The site on human Staphylococcal nuclease domain-containing protein 1, within a TNase-like domain, posed a mixed chemical problem. Its strands and loops presented leucine and tyrosine side chains to be covered, interspersed with charged residues and with backbone groups that would need hydrogen-bond partners once buried.

The target sequence: KPVNAIIEHVRDGSVVRALLLPDYYLVTVMLSGIKCPTFRREADGSETPEPFAAEAKFFTESRLLQRDVQIILESCHNQNILGTILHPNGNITELLLKEGFARCVDWSIAVYTRGAEKLRAAERFAKERRLRIWRD

The starting nanobody, numbered sequentially rather than by an antibody scheme: QLQLVESGGGLVQPGGSLRLSCAASGFTFRNYFMAWVRQPHGKGLEYIATILPKRGAKWYSDSVKGRFTISRDNAKNTLYLQMNSLKPEDTAMYYCARLAQRGIKLEIDYKGQGTQVTVSS

All structures and outcomes were computed, not measured, with each edit's effect inferred from a predicted interface.

In the starting model, the binder's CDR3 paired its backbone with a target strand, I104 bonding to target L26 and L106 to target Y24. Binder Y47, T50, W59 and L99 gathered around that tyrosine, while CDR1's F33 rested against target L26. CDR2 covered target I6, E8, L65 and Q66.

Round 1 tried W59→Y/K105→R, and predicted binding was slightly stronger. Just past CDR2, the smaller ring of binder Y59 met target L21, P22 and Y24, as tryptophan had. In CDR3, arginine kept lysine's hydrogen bond to the target D23 backbone and its contact with target Y25, but left Y24. The contacts did not show which edit helped, and both entered the running best.

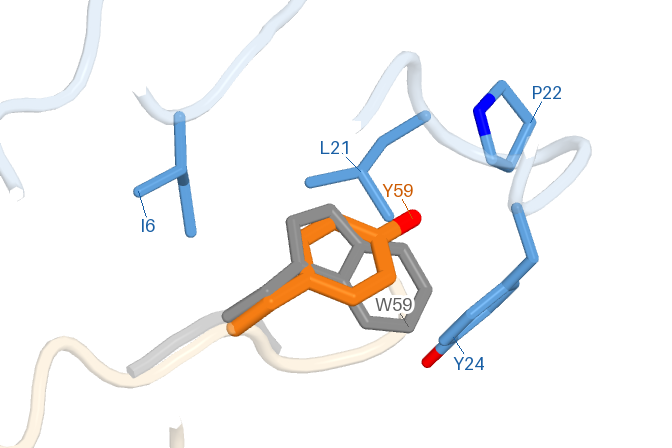
Binder edit W59→Y, with the old side chain in gray, the new one in orange and target I6, L21, P22 and Y24 in blue. Each close-up shows one of several predicted models, with close polar atoms joined by dashes; the text follows the consensus of the predictions, so the two can differ.

In round 2, F29→V/N31→D/Q101→R was predicted to improve binding slightly. Neither CDR1 position, 29 or 31, touched the target steadily before or after. In CDR3, R101 still lay against target L26 and bonded to its backbone, but glutamine's hydrogen bond to target R17 gave way to two positive charges close together. That would normally be unfavorable, so the gain had no clear explanation. All three edits were carried forward.

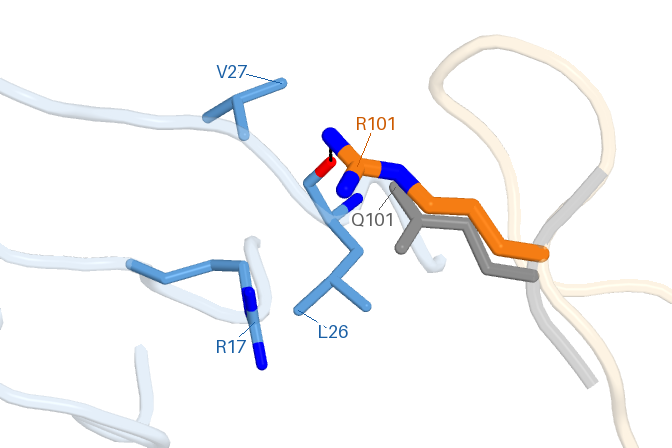
Binder edit Q101→R beside target R17, L26 and V27.

Round 3 made R105→I, which left predicted binding about the same. Isoleucine stayed against target Y25 but had no side-chain donor for the target D23 backbone. Either that hydrogen bond was worth little or nonpolar contact made up for it. The running best kept R105.

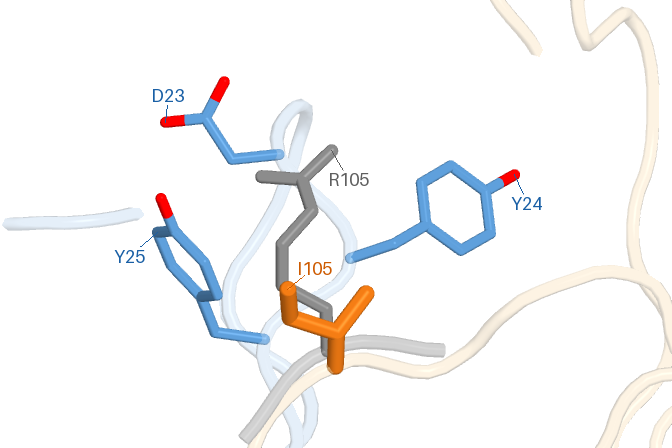
Binder edit R105→I with target D23, Y24 and Y25.

R105→K, in round 4, made little difference to predicted binding. Lysine also held on to target Y25 without bonding to D23, and binder L52 and P53 lost their contacts with target Q66. This again suggested that the bond to target D23 was dispensable, and the edit was not adopted.

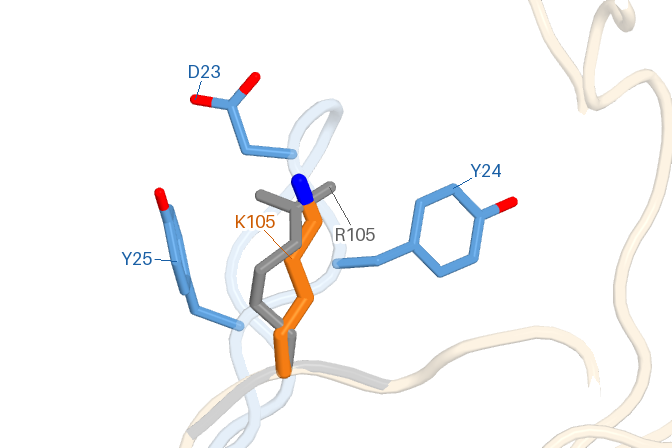
Binder edit R105→K near target D23, Y24 and Y25.

Round 5 combined F33→T/Y59→W/I104→L, and predicted binding was far weaker. Binder F33 had reached target E8 and L26, whereas the short threonine made no steady contact. Binder W59 kept tyrosine's partners, and L104 preserved the backbone bond to target L26 and the contact with Y25 while losing V27. Binder R55 gained a bond to the target L65 backbone as binder L52 left target Q66. The missing ring at 33 was a plausible cause, though this round could not separate the edits. None was kept.

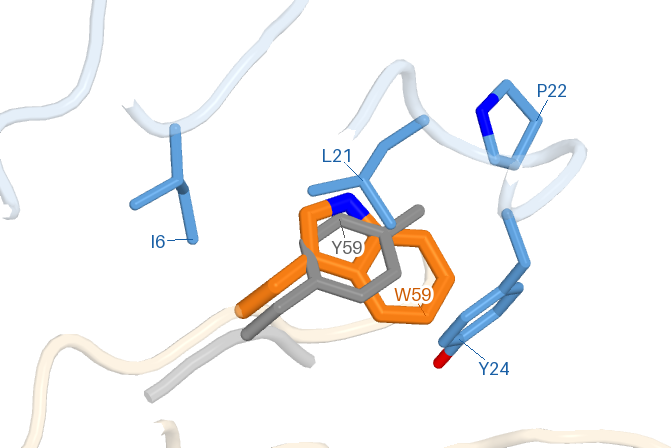
Binder edit Y59→W among target I6, L21, P22 and Y24.

With R55→Y in round 6, predicted binding became slightly stronger. This CDR2 residue lay against target L65 and Q66 both before and after. An aromatic ring probably offered the leucine and glutamine a better surface than a flexible, charged chain did. Y55 joined the running best.

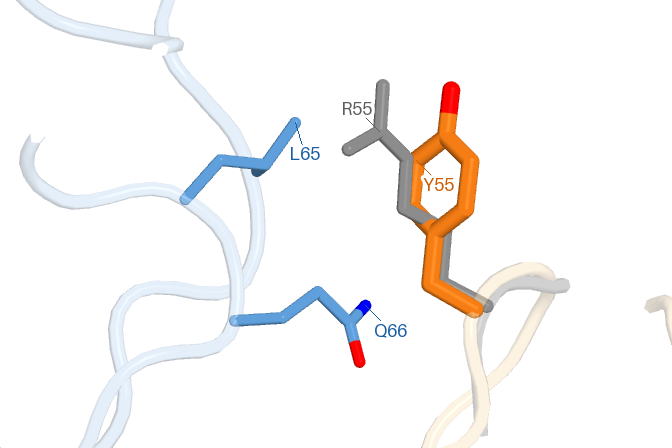
Binder edit R55→Y next to target L65 and Q66.

Round 7 tested F33→V, which was predicted to impair binding severely. Like threonine, valine made no steady contact where phenylalanine had met target E8 and L26. Binder P53 and A57 lost backbone bonds to target Q66, and binder Y55 came away from it too, although binder Y59 picked up target N4 and I6. This single edit isolated position 33 and suggested that being hydrophobic was not enough there without the ring's reach. F33 stayed.

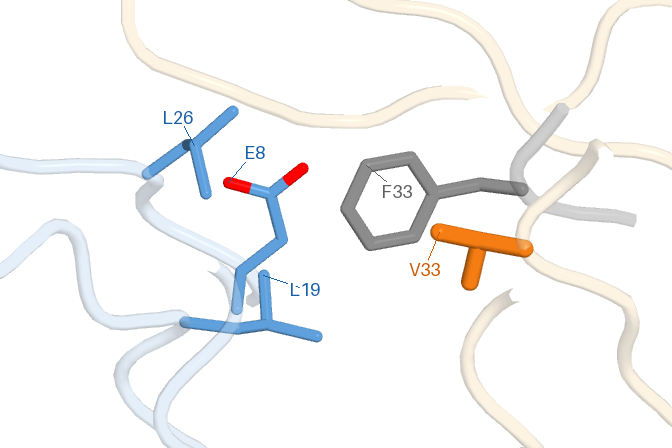
Binder edit F33→V with target E8, L19 and L26.

Round 8 applied Y59→W/R101→Q/R105→K, and predicted binding was much weaker. The nanobody settled in a different pose. Its residue 59 moved from target L21, P22 and Y24 to L73, S75, C76 and I81, its residue 101 from target L26 to T28, and its residue 105 from target D23 and Y25 to Q79. The starting design had held the original pose with these same three residues, so their effect probably depended on the intervening edits. The running best was unchanged.

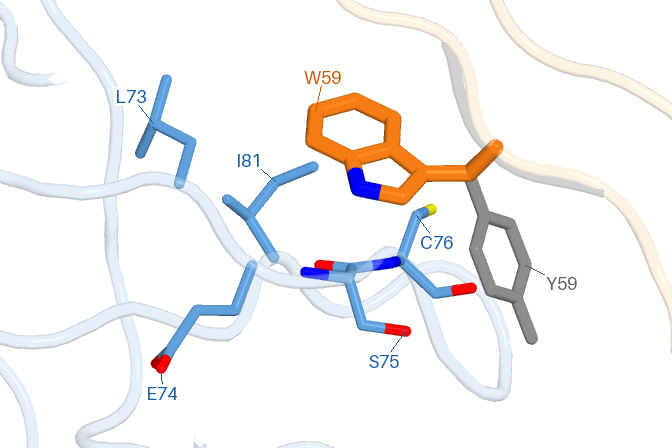
Binder edit Y59→W, with the old binder laid onto the new pose, near target L73, E74, S75, C76 and I81.

I108→P, in round 9, was predicted to improve binding a little. Neither residue at this position, late in CDR3, made steady contact with the target, so the interface gave no explanation. Proline restricts the backbone and may have steadied the stretch that paired with the target strand. The edit was carried forward.

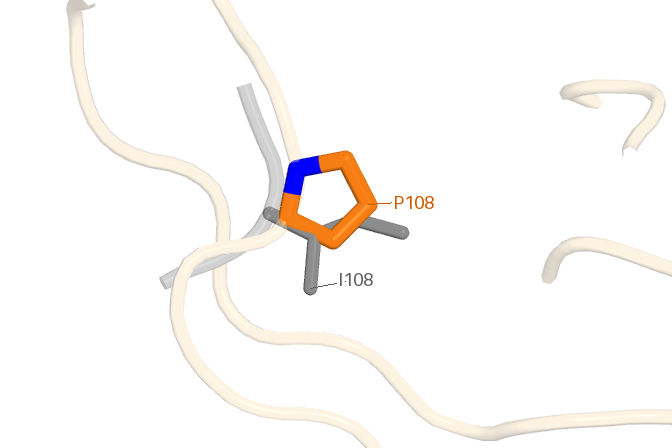
Binder edit I108→P, with no target residue close enough to be drawn.

Round 10 paired Y59→W/R105→K and gave weaker predicted binding. Tryptophan added target P22 to the L21 and Y24 contacts that tyrosine now made. Lysine kept target D23 and Y25 but lost Y24, and binder L106 came away from target L19 and L26. Since R105→K alone had been neutral in an earlier design, tryptophan was the likelier cause, perhaps because its bulk disturbed the fit around target Y24. Both edits were dropped.

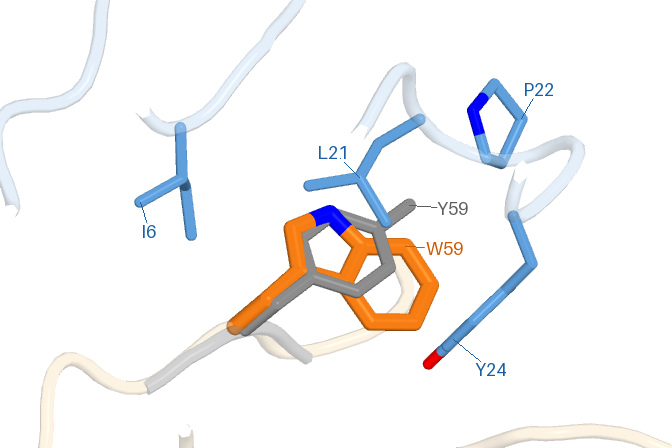
Binder edit Y59→W beside target I6, L21, P22 and Y24.

In round 11, Y59→W/I104→N was predicted to impair binding. Tryptophan again added target P22. Asparagine retained the backbone bond to target L26 and the contact with V27 but lost Y25, as might be expected of a small polar group replacing a nonpolar one. Binder L52 also left target Q66, and binder Y55 left target L65. Either edit could have been responsible, and neither was retained.

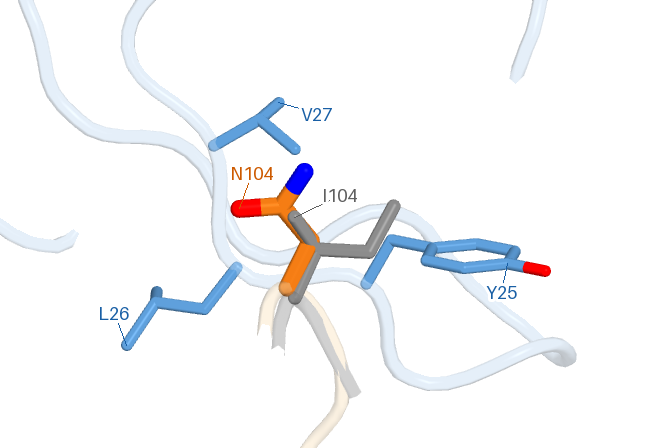
Binder edit I104→N alongside target Y25, L26 and V27.

Round 12 introduced A57→G, and predicted binding weakened. This CDR2 position kept its backbone hydrogen bond to target Q66 but no longer nestled against that residue. Removing alanine's methyl group probably cost a small, close contact, and glycine may also have loosened the loop. The running best kept A57.

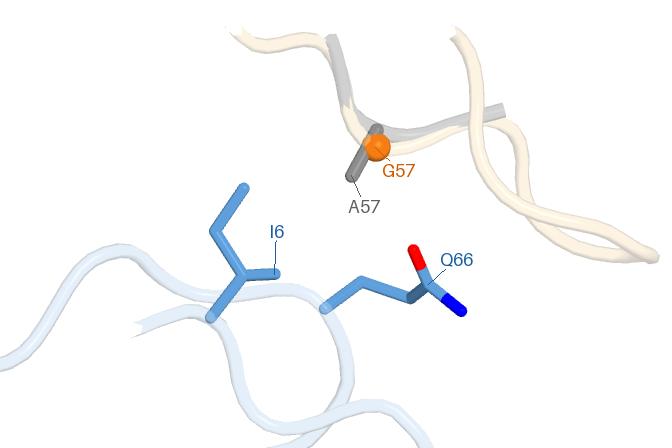
Binder edit A57→G near target I6 and Q66.

Y55→G/A57→G/R105→K followed in round 13, with weaker predicted binding. Binder G55 only grazed target Q66, where tyrosine had covered both L65 and Q66, and binder G57 kept just its backbone bond. Binder K105 lost target Y24 and binder L106 lost target L26, while binder F33 gained target L19. Stripping the CDR2 side chains was the likeliest cause, in keeping with rounds 6 and 12. The edits were set aside.

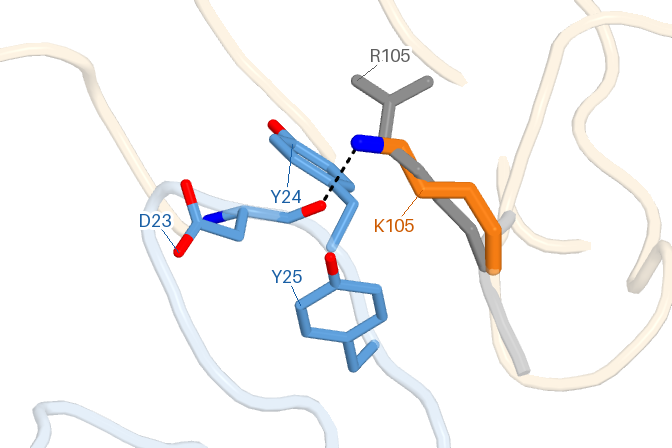
Binder edit R105→K with target D23, Y24 and Y25.

Round 14 made Y55→R/Y59→W/R105→K, a combination predicted to impair binding. Arginine still lay against target L65 and Q66, tryptophan added target P22, lysine lost target Y24, and binder L52 left target Q66. These modest shifts explained little, but the result fitted the reversal of the gains from rounds 1 and 6. The running best stood.

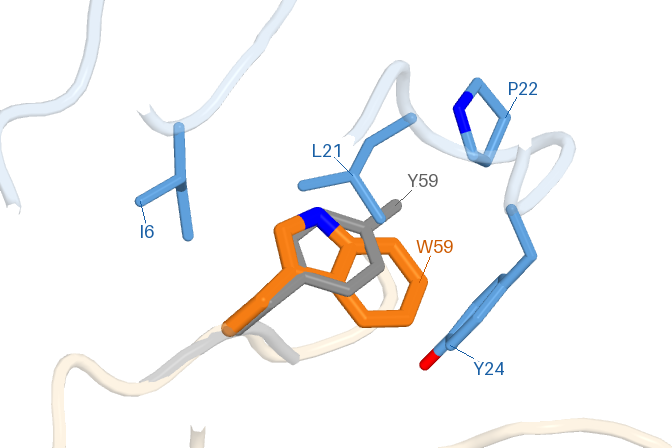
Binder edit Y59→W near target I6, L21, P22 and Y24.

With R105→Y in round 15, predicted binding was weaker. Tyrosine touched target Y25 but lost Y24 and the bond to the D23 backbone, and binder L106 lost target L26. Isoleucine and lysine had given up the same bond without penalty, so a bulky ring fitting poorly beside the paired strands seemed the better explanation. R105 remained.

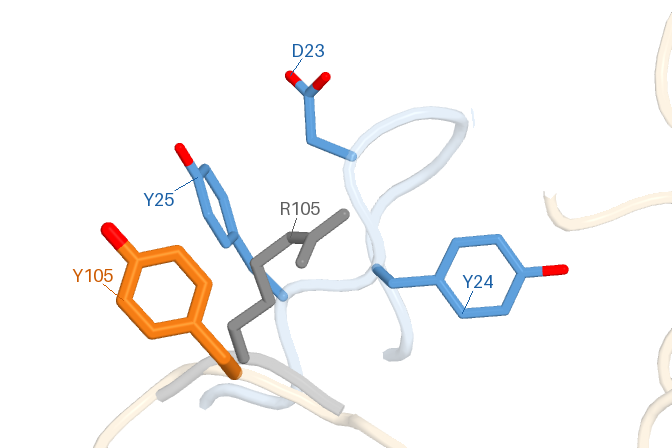
Binder edit R105→Y beside target D23, Y24 and Y25.

Round 16 tried I104→F, and predicted binding was essentially unchanged. Phenylalanine preserved the backbone bond to target L26 and the contact with V27, trading target Y25 for Q79. Binder L52 and Y55 lost target Q66 and L65, respectively. The new contact may have offset those losses, and the running best kept I104.

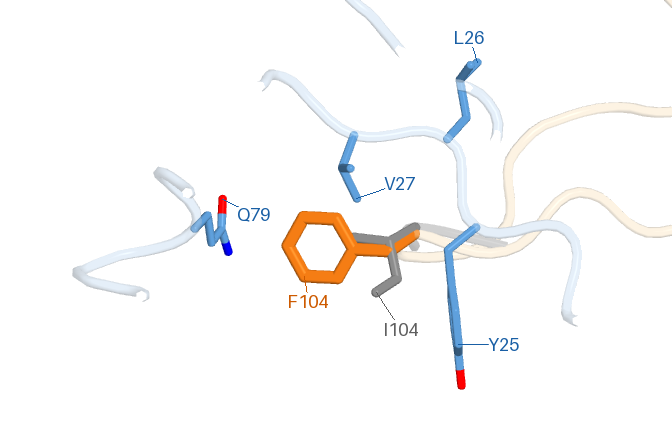
Binder edit I104→F among target Y25, L26, V27 and Q79.

The best design overall came from round 9 and carried F29→V/N31→D/R55→Y/W59→Y/Q101→R/K105→R/I108→P. Its slight gains added up to far stronger predicted binding than the start, and its interface was modelled with confidence.

Its sequence: QLQLVESGGGLVQPGGSLRLSCAASGFTVRDYFMAWVRQPHGKGLEYIATILPKYGAKYYSDSVKGRFTISRDNAKNTLYLQMNSLKPEDTAMYYCARLARRGIRLEPDYKGQGTQVTVSS

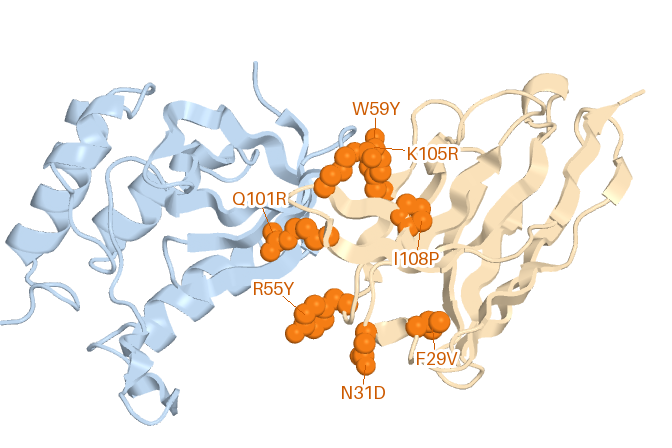
The whole final complex, with the target in pale blue, the binder in pale orange and side chains that differ from the start as orange spheres.

The predictions favored a binder that paired its backbone at 104 and 106 with target L26 and Y24, and surrounded that tyrosine with its own Y47, T50, Y59, L99 and L106. The clearest side-chain preference was for phenylalanine at binder 33, reaching target E8 and L26. Against target L65 and Q66, they favored tyrosine at binder 55, supported by alanine at 57. Binder 104 accepted nonpolar isoleucine or phenylalanine, and 105 accepted arginine, lysine or isoleucine against target Y25. Proline at binder 108 helped slightly without steady contact, while binder R101 bonded to the target L26 backbone but was never tested alone. The predictions argued against short side chains at binder 33, glycine at 57 and tyrosine at 105. Less certainly, since these appeared only alongside other edits, they also disfavored glycine at 55 and tryptophan at 59.